The surface that the binder covered was built mostly from helices and their adjoining loops, with leucine, isoleucine and methionine side chains lying among charged neighbours. It belonged to a PIN domain-containing protein from Oxalobacteraceae, and the binder was a nanobody. All structures and binding outcomes described here were computed rather than measured.

Target sequence, possibly a single domain of the protein: MSLVLFDSNILIDNLEGHAAAVIEIMHYRDAMISSITWVEIACKMDHAGVQRFKKFLADASIQVVHPDDDIMERAALIRGRSLKTPPKLPLLDCIIRATAEVHRRVVITRNPADFGGEGPMVRVPYEIVNGLAINIRPPAP

Starting nanobody: QLQLVESGGGLVQAGGSMRLSCAASRNIEFFTMGWHRQAPGKQRELVAKISFDSTYYADSVKGRFTISRDNTKNTVYLQMNSLKVEDTAVYYCAASSIYGDGIYWGQGTQVTVSS

This is the structural model for those sequences.
């Protein structure tokens, strides 16, 4: 079982009741999200919504990881490389990507371009087209 | 493809009450849910909406209509009291994710208020 970091779109899909997201999230243990991702999701909620989101993260055993010195140094390297070679990565995305790299996590996302493209460390579990989950790829054991 | 199915419409006398229901096919907790209506020859108009505990009502229905939801049943309600002939319309359930731009619509249910 891979150790993973979830991108915001996977968590949002779960909050919106997409079964494919529920299945993907429940497959992993000790998953992570960046605190940047936490803010992105929570900023649209009222107080009661934030409390339910915190409970969901606790129940799913999803850790919120804050940037430390190692993460920020890695983010600077990622950002610096992107400034030399298009496309340039937004700074917040560099911090999220650095969090996954420092913690050796497979990123689970619907948008692999944000993480340097699909590969061994970037998994695309499904797509959403017109509100429907398609091209569902079961997680590896 | 969030599916929305309205029920509860029909014929009612002026001054009467009616409750509309909208059953959703998925969790609606993180959606803005709403009711719109379209009278013959008129444009569709927003009647009420609810996001978490925040509600909005059109001036024409304020004090007479109440929107509510039961997230455990994935259902949104519109309680309509003190109905007027002017409330006659097809009523549509609508849903929009707080994270998205699109609107999902139900098929509509006819409400006819007779004098």
């Amino acid at each position: 079982m891979s150790l993973v970091l979830f991108d915001s779109n996977i968590l949002i899909d779960n909050l919106e009741g997409h079964a494919a997201a529920v299945i993907e999230i429940m497959h992993y243990r000790d998953a992570m999200i960046s605190s940047i991702t936490w803010v992105e999701i929570a900023c649209k909620m009222d107080h009661a919504g934030v409390q339910r989101f915190k409970k969901f993260l606790a129940d799913a055993s999803i850790q919120v990881v804050h940037p430390d010195d190692d993460i920020m140094e890695r983010a600077a390297l990622i950002r610096g490389r992107s400034l030399k070679t298009p496309p340039k990565l937004p700074l917040l995305d560099c911090i999220i990507r650095a969090t996954a790299e420092v913690h050796r996590r497979v990123v689970i996302t619907r948008n692999p371009a944000d993480f340097g493209g699909e590969g061994p460390m970037v998994r695309v579990p499904y797509e959403i087209v017109n509100g429907l989950a398609i091209n569902i790829r079961p997680p590896a054991p | 493809q969030l599916q929305l199915v309205e029920s509860g419409g029909g014929l009612v006398q002026a001054g009467g009450s009616m409750r509309l229901s909208c059953a959703a096919s998925r969790n609606i907790e993180f959606f803005t849910m709403g009711w719109h209506r379209q009278a013959p020859g008129k444009q569709r108009e927003l009647v009420a909406k609810i996001s978490f505990d925040s509600t909005y009502y059109a001036d024409s229905v304020k004090g007479r209509f109440t929107i509510s939801r039961d997230n455990t049943k994935n259902t949104v309600y519109l309680q309509m009291n003190s109905l007027k002939v002017e409330d006659t319309a097809v009523y549509y359930c609508a849903a929009s994710s707080i994270y998205g731009d699109g609107i999902y619509w139900g098929q509509g249910t006819q409400v006819t208020v007779s004098s």

Residues were numbered sequentially along each chain, not by an antibody scheme. At the outset, the binder's CDR1 loop reached target residues L15 to H18, M45 and R52. CDR2 lay against target M45 and D46, while CDR3 met target I12, E16, I41 and K44. Each trial altered the best design so far, the incumbent, and was judged against it.

The first trial, F30L in CDR1, was predicted to weaken binding. The phenylalanine had rested on target L15 and M45, and leucine reached the same partners. The difference may have lain in the quality of the fit, since a flat ring offers these nonpolar side chains more surface than leucine does. F30 was kept.

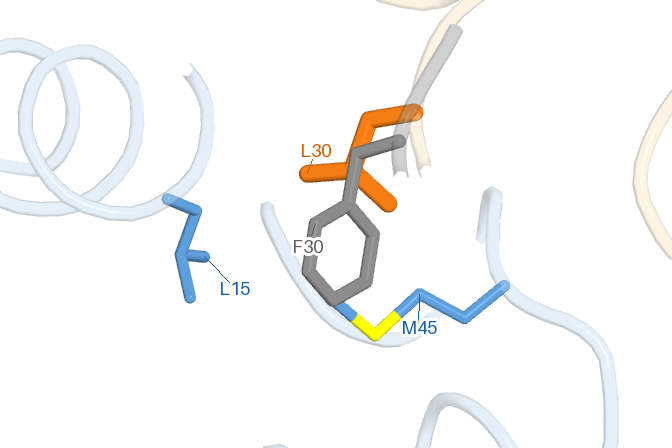
F30L beside target L15 and M45, with the old side chain in gray, the new one in orange and target residues in blue. The close-ups each come from a single predicted structure, whose polar contacts are dashed; the text follows the consensus of the predictions, so the two can differ.

With R26S, also in CDR1, computed binding went down. The arginine had lain along target G17 and H18, hydrogen bonding to H18 and to the backbone of target E16. Serine only grazed E16, and was probably too short to bring a donor to that stretch of the target. The starting design remained the incumbent.

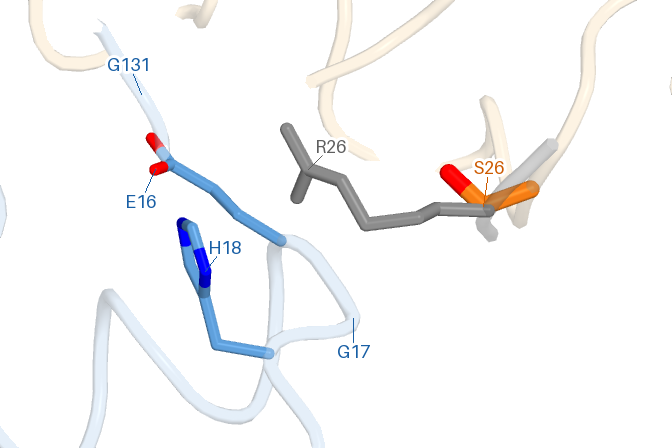
R26S with target E16, G17, H18 and G131.

The CDR3 replacement Y99W brought a predicted gain. Tyrosine had sat against target I12, I41 and K44 and formed a hydrogen bond to the I41 backbone. Tryptophan preserved all of this and extended to target L15, E16 and M45. Its larger ring system apparently covered more of the nonpolar patch while still supplying a hydrogen bond donor. W99 was carried forward.

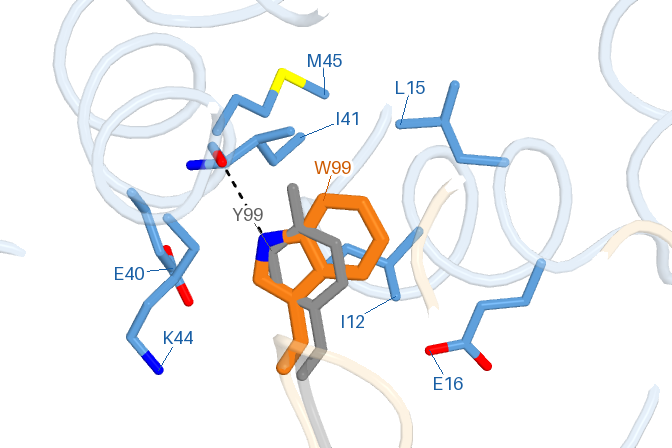
Y99W among target I12, L15, E16, E40, I41, K44 and M45.

Pairing F30L with S97Y in CDR3 produced a large predicted loss. In the incumbent, binder F30 touched target L15 and M45, and binder S97 hydrogen bonded to target E16. The variant could not be placed reliably on the target, so its contacts were unknown. F30L alone had cost less in the starting design, which suggested that a bulky tyrosine fitted poorly in the serine's place, although the trial did not isolate that effect. Neither replacement was retained.

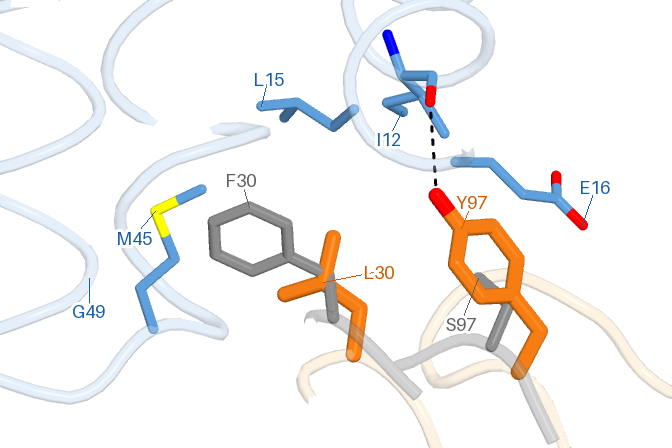
F30L and S97Y with target I12, L15, E16, M45 and G49.

A variant carrying R26M in CDR1 and F52G in CDR2 came out behind in the prediction. Methionine still leaned on target H18, but it lacked arginine's donor groups, and the hydrogen bonds to H18 and the E16 backbone disappeared. Glycine gave up the phenylalanine's packing against target M45 and D46, leaving only a faint touch on D46. Either change could have contributed, and the incumbent stood.

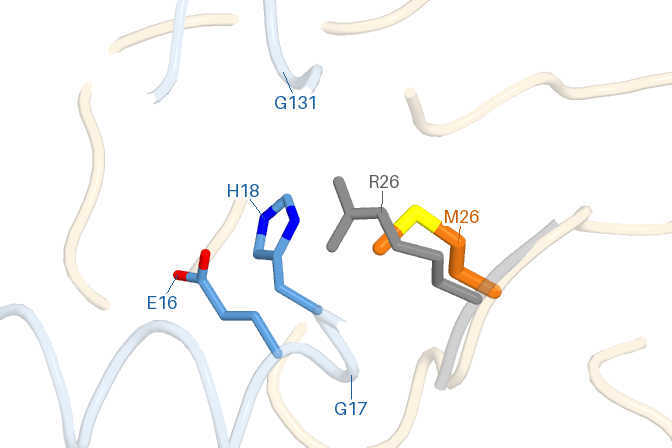
R26M with target E16, G17, H18 and G131.

F31H, in CDR1, was predicted to be deleterious. Histidine lay against target E16 as phenylalanine had, and binder N27 even acquired a hydrogen bond to the backbone of target L15. The contacts therefore did not explain the result. F31 stayed.

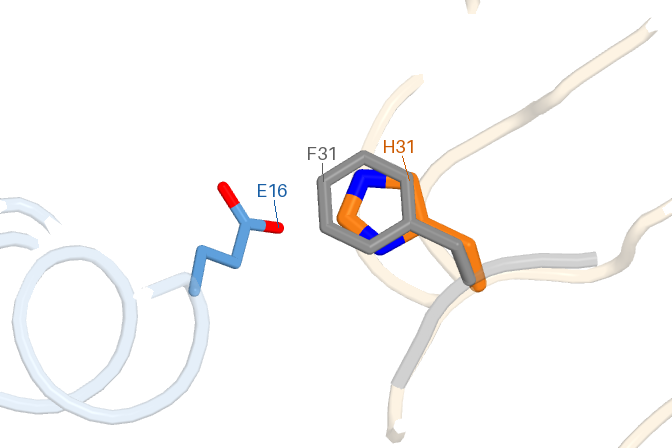
F31H next to target E16.

Computed binding went up with I98R in CDR3. Both side chains rested on target K44, although a hydrogen bond from the binder's backbone to K44 was lost with the replacement. Other contacts shifted too: binder F30 reached target R52, and binder F52 left target D46 for G49 and R52. Binder D53 also ceased to lie near the like charge of target D46. The benefit may thus have been indirect, arising from better seating of the aromatic rings and less repulsion between acids. The design with R98 and W99 became the incumbent.

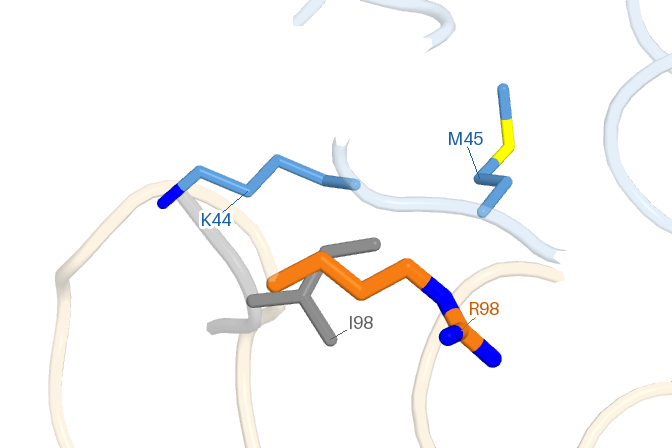
I98R with target K44 and M45.

D101N, further along CDR3, was predicted to be neutral. Neither aspartate nor asparagine made a lasting contact with the target, so removing the negative charge presumably altered little at the interface. The incumbent kept D101.

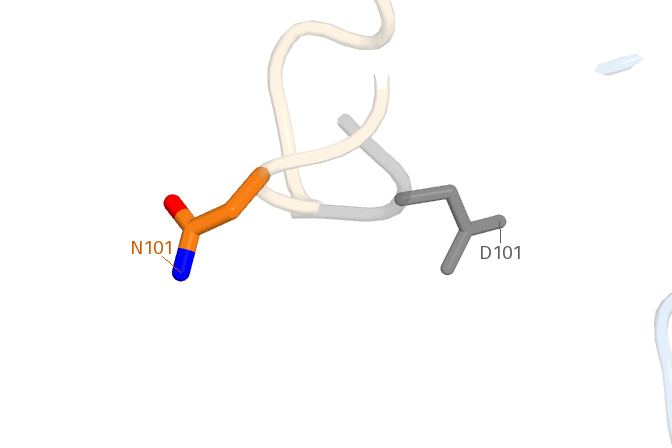
D101N, with the old binder superimposed on the new pose and no target residue near enough to draw.

The next trial combined N27H in CDR1 with S97Y, and computed binding fell sharply. Binder N27 had only brushed target E16 and G17, whereas binder S97 had hydrogen bonded to E16. No dependable model of the new complex emerged. S97Y had now appeared in two variants with large predicted losses, consistent with a need for a small polar residue there, but each time another replacement had accompanied it. The pair was discarded.

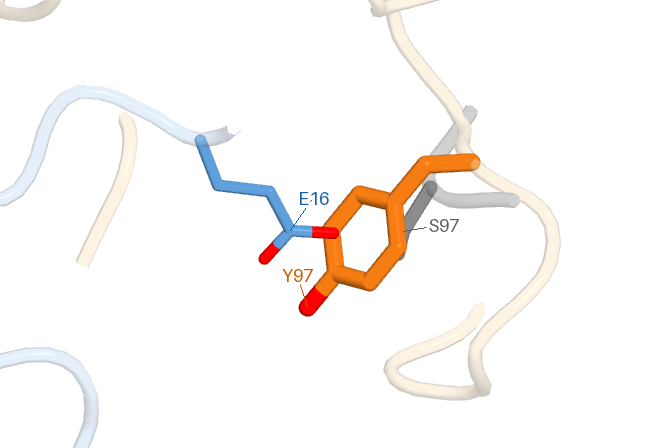
S97Y near target E16, with the variant superimposed on the earlier design's pose.

Together, R98F and W99I in CDR3 were predicted to weaken binding greatly. The arginine had lain against target K44, and the tryptophan had spanned the patch around target I12, L15, I41 and M45. The variant's position on the target was too uncertain for new contacts to be read. Isoleucine has neither the breadth of tryptophan nor its side-chain donor, a plausible cause, but the share due to R98F could not be separated. R98 and W99 remained.

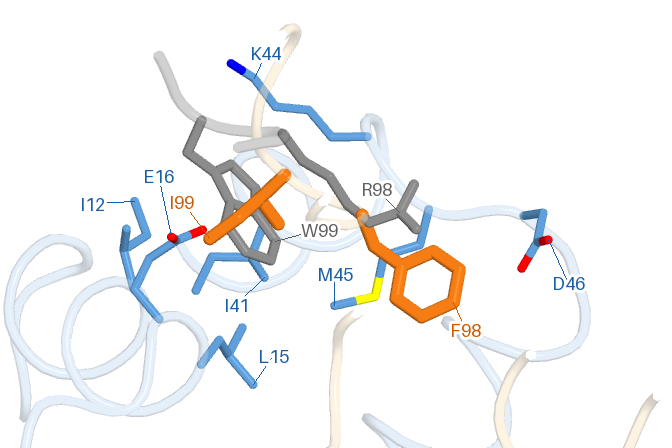
R98F and W99I with target I12, L15, E16, I41, K44, M45 and D46.

F52L, in CDR2, came out far behind in the prediction. The binder's phenylalanine had touched target M45, A48, G49 and R52, of which leucine kept only A48 and G49. The salt bridge from binder D53 to target R52 also vanished. Binder R69 no longer sat near the like charge of that arginine, but any relief was evidently insufficient. The ring seemed necessary to span the distance from M45 to R52 on the target, and it was kept.

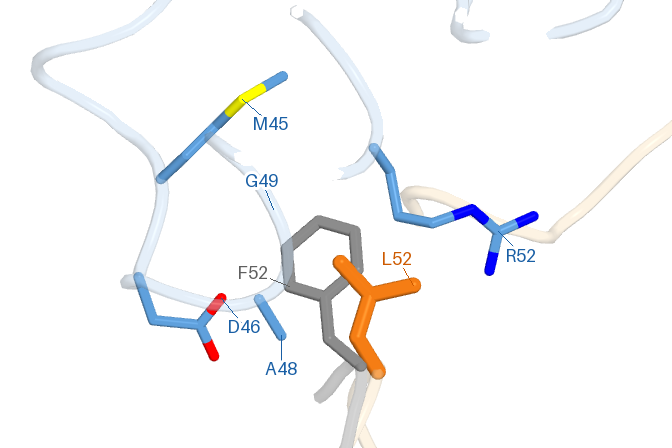
F52L with target M45, D46, A48, G49 and R52.

In CDR1, F30V led to a large predicted loss. Phenylalanine had contacted target L15, M45 and R52, while valine met only L15 and E16. The effect spread to CDR2, where binder F52 slipped from target G49 and R52 back to D46, and binder D53 exchanged its salt bridge with target R52 for a place near the acidic D46. This suggested that the ring at binder position 30 helped to hold the neighbouring loop in register. The incumbent was unchanged.

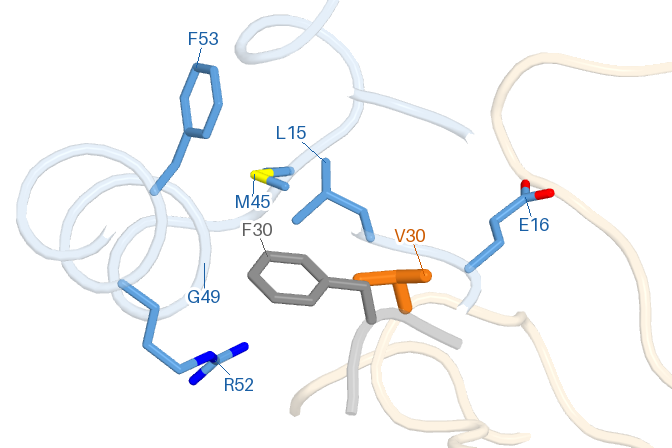
F30V with target L15, E16, M45, G49, R52 and F53.

The CDR1 replacement N27D was predicted to be strongly deleterious. Like asparagine, aspartate made only glancing contact with target E16 and G17, though elsewhere binder F52 lost its hold on target M45. A new negative charge near E16 may have been repelled, but such light local contacts did not readily account for the size of the effect. N27 was retained.

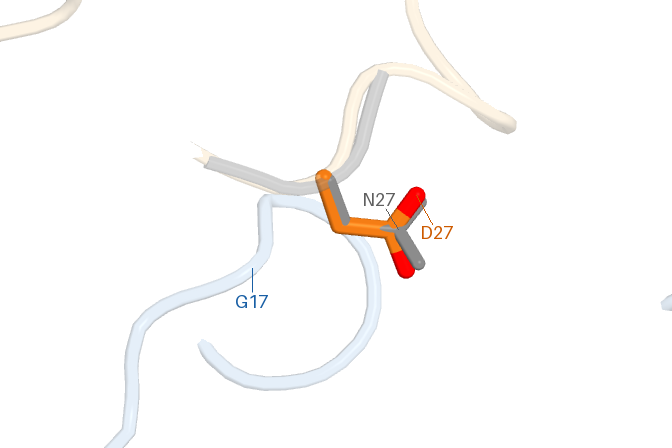
N27D beside target G17.

Y56D in CDR2 and G100T in CDR3, made together, were predicted to strengthen binding. Neither position had a persistent contact with the target before or after, so the contacts offered no explanation. Threonine is less flexible than glycine and might have steadied the loop beside binder W99, but neither replacement could be credited alone. Both entered the incumbent.

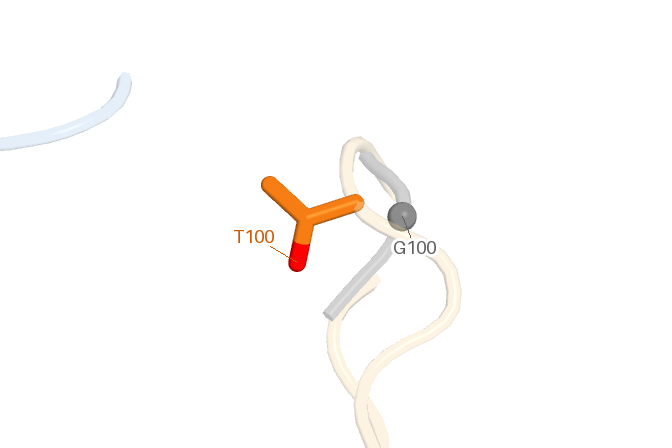
G100T, with no target residue near enough to draw.

When F52G was tried by itself, computed binding went down steeply. The binder's ring had covered target M45, G49 and R52, whereas glycine scarcely reached target D46. Target R52 also lost its packing with binder F30 and its salt bridge with binder D53, and a new hydrogen bond from the backbone of binder R98 to target K44 did not compensate. As with leucine, removing the ring appeared to undo a group of interdependent contacts. F52 stayed.

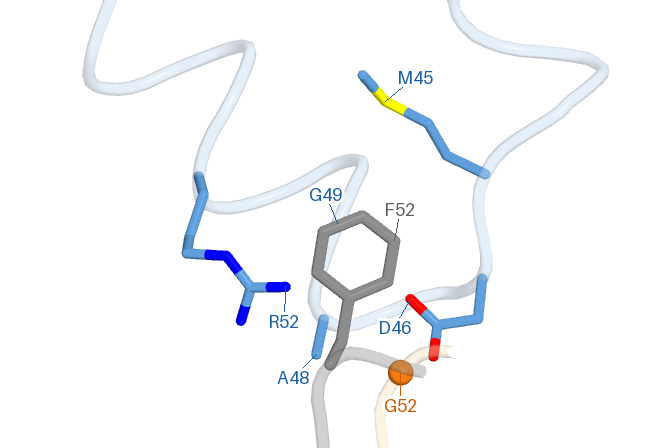
F52G with target M45, D46, A48, G49 and R52.

W99M, in CDR3, gave a large predicted loss. Tryptophan had contacted target I12, L15, E16, I41, K44 and M45 and hydrogen bonded to the I41 backbone, while the methionine variant yielded no trustworthy binding arrangement. A flexible nonpolar chain was probably a poor substitute for a broad, rigid ring bearing a donor. The incumbent held.

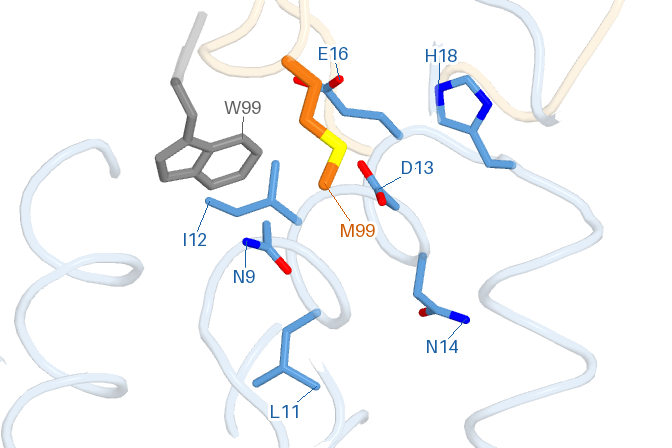
W99M, with the variant superimposed on the earlier design's pose and target N9, L11, I12, D13, N14, E16 and H18 drawn.

The best design overall carried Y56D, I98R, Y99W and G100T. It came out far ahead of the starting nanobody in the prediction, and its interface was modelled with confidence.

Final sequence: QLQLVESGGGLVQAGGSMRLSCAASRNIEFFTMGWHRQAPGKQRELVAKISFDSTDYADSVKGRFTISRDNTKNTVYLQMNSLKVEDTAVYYCAASSRWTDGIYWGQGTQVTVSS

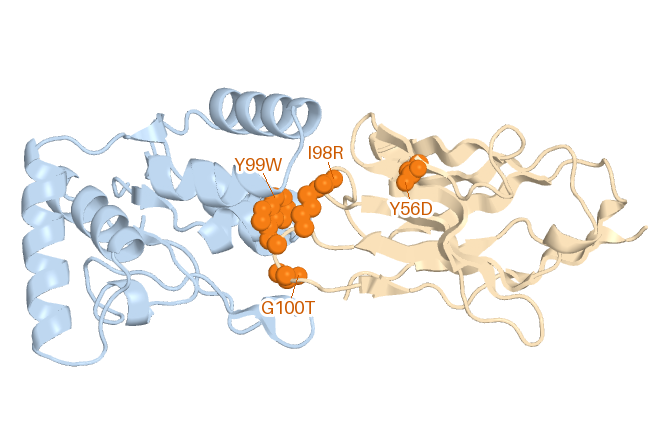
The whole final complex, with the target in pale blue, the binder in pale orange and side chains that differ from the start as orange spheres.

Against this target, the predictions favored aromatic side chains on the nonpolar patch and polar partners around it. At binder position 99, tryptophan did better than tyrosine and far better than methionine, covering target I12, L15, I41 and M45 while bonding to the backbone. Phenylalanine was preferred at binder positions 30 and 52, where both rings reached target M45 and R52, and over histidine at position 31. Around them, binder R26 supplied a long hydrogen bond donor for target E16 and H18. Binder S97 bonded to target E16, and binder E29 and D53 formed salt bridges with target R52, although those acids were never varied. R98 and the pair D56 and T100 were also favored in the binder, possibly for indirect reasons.

The predictions argued against smaller side chains at binder positions 26, 30, 52 and 99, even where a nonpolar ring gave way to another nonpolar group, and against aspartate at position 27. Tyrosine at position 97 also looked best avoided, though it was tested only alongside other replacements.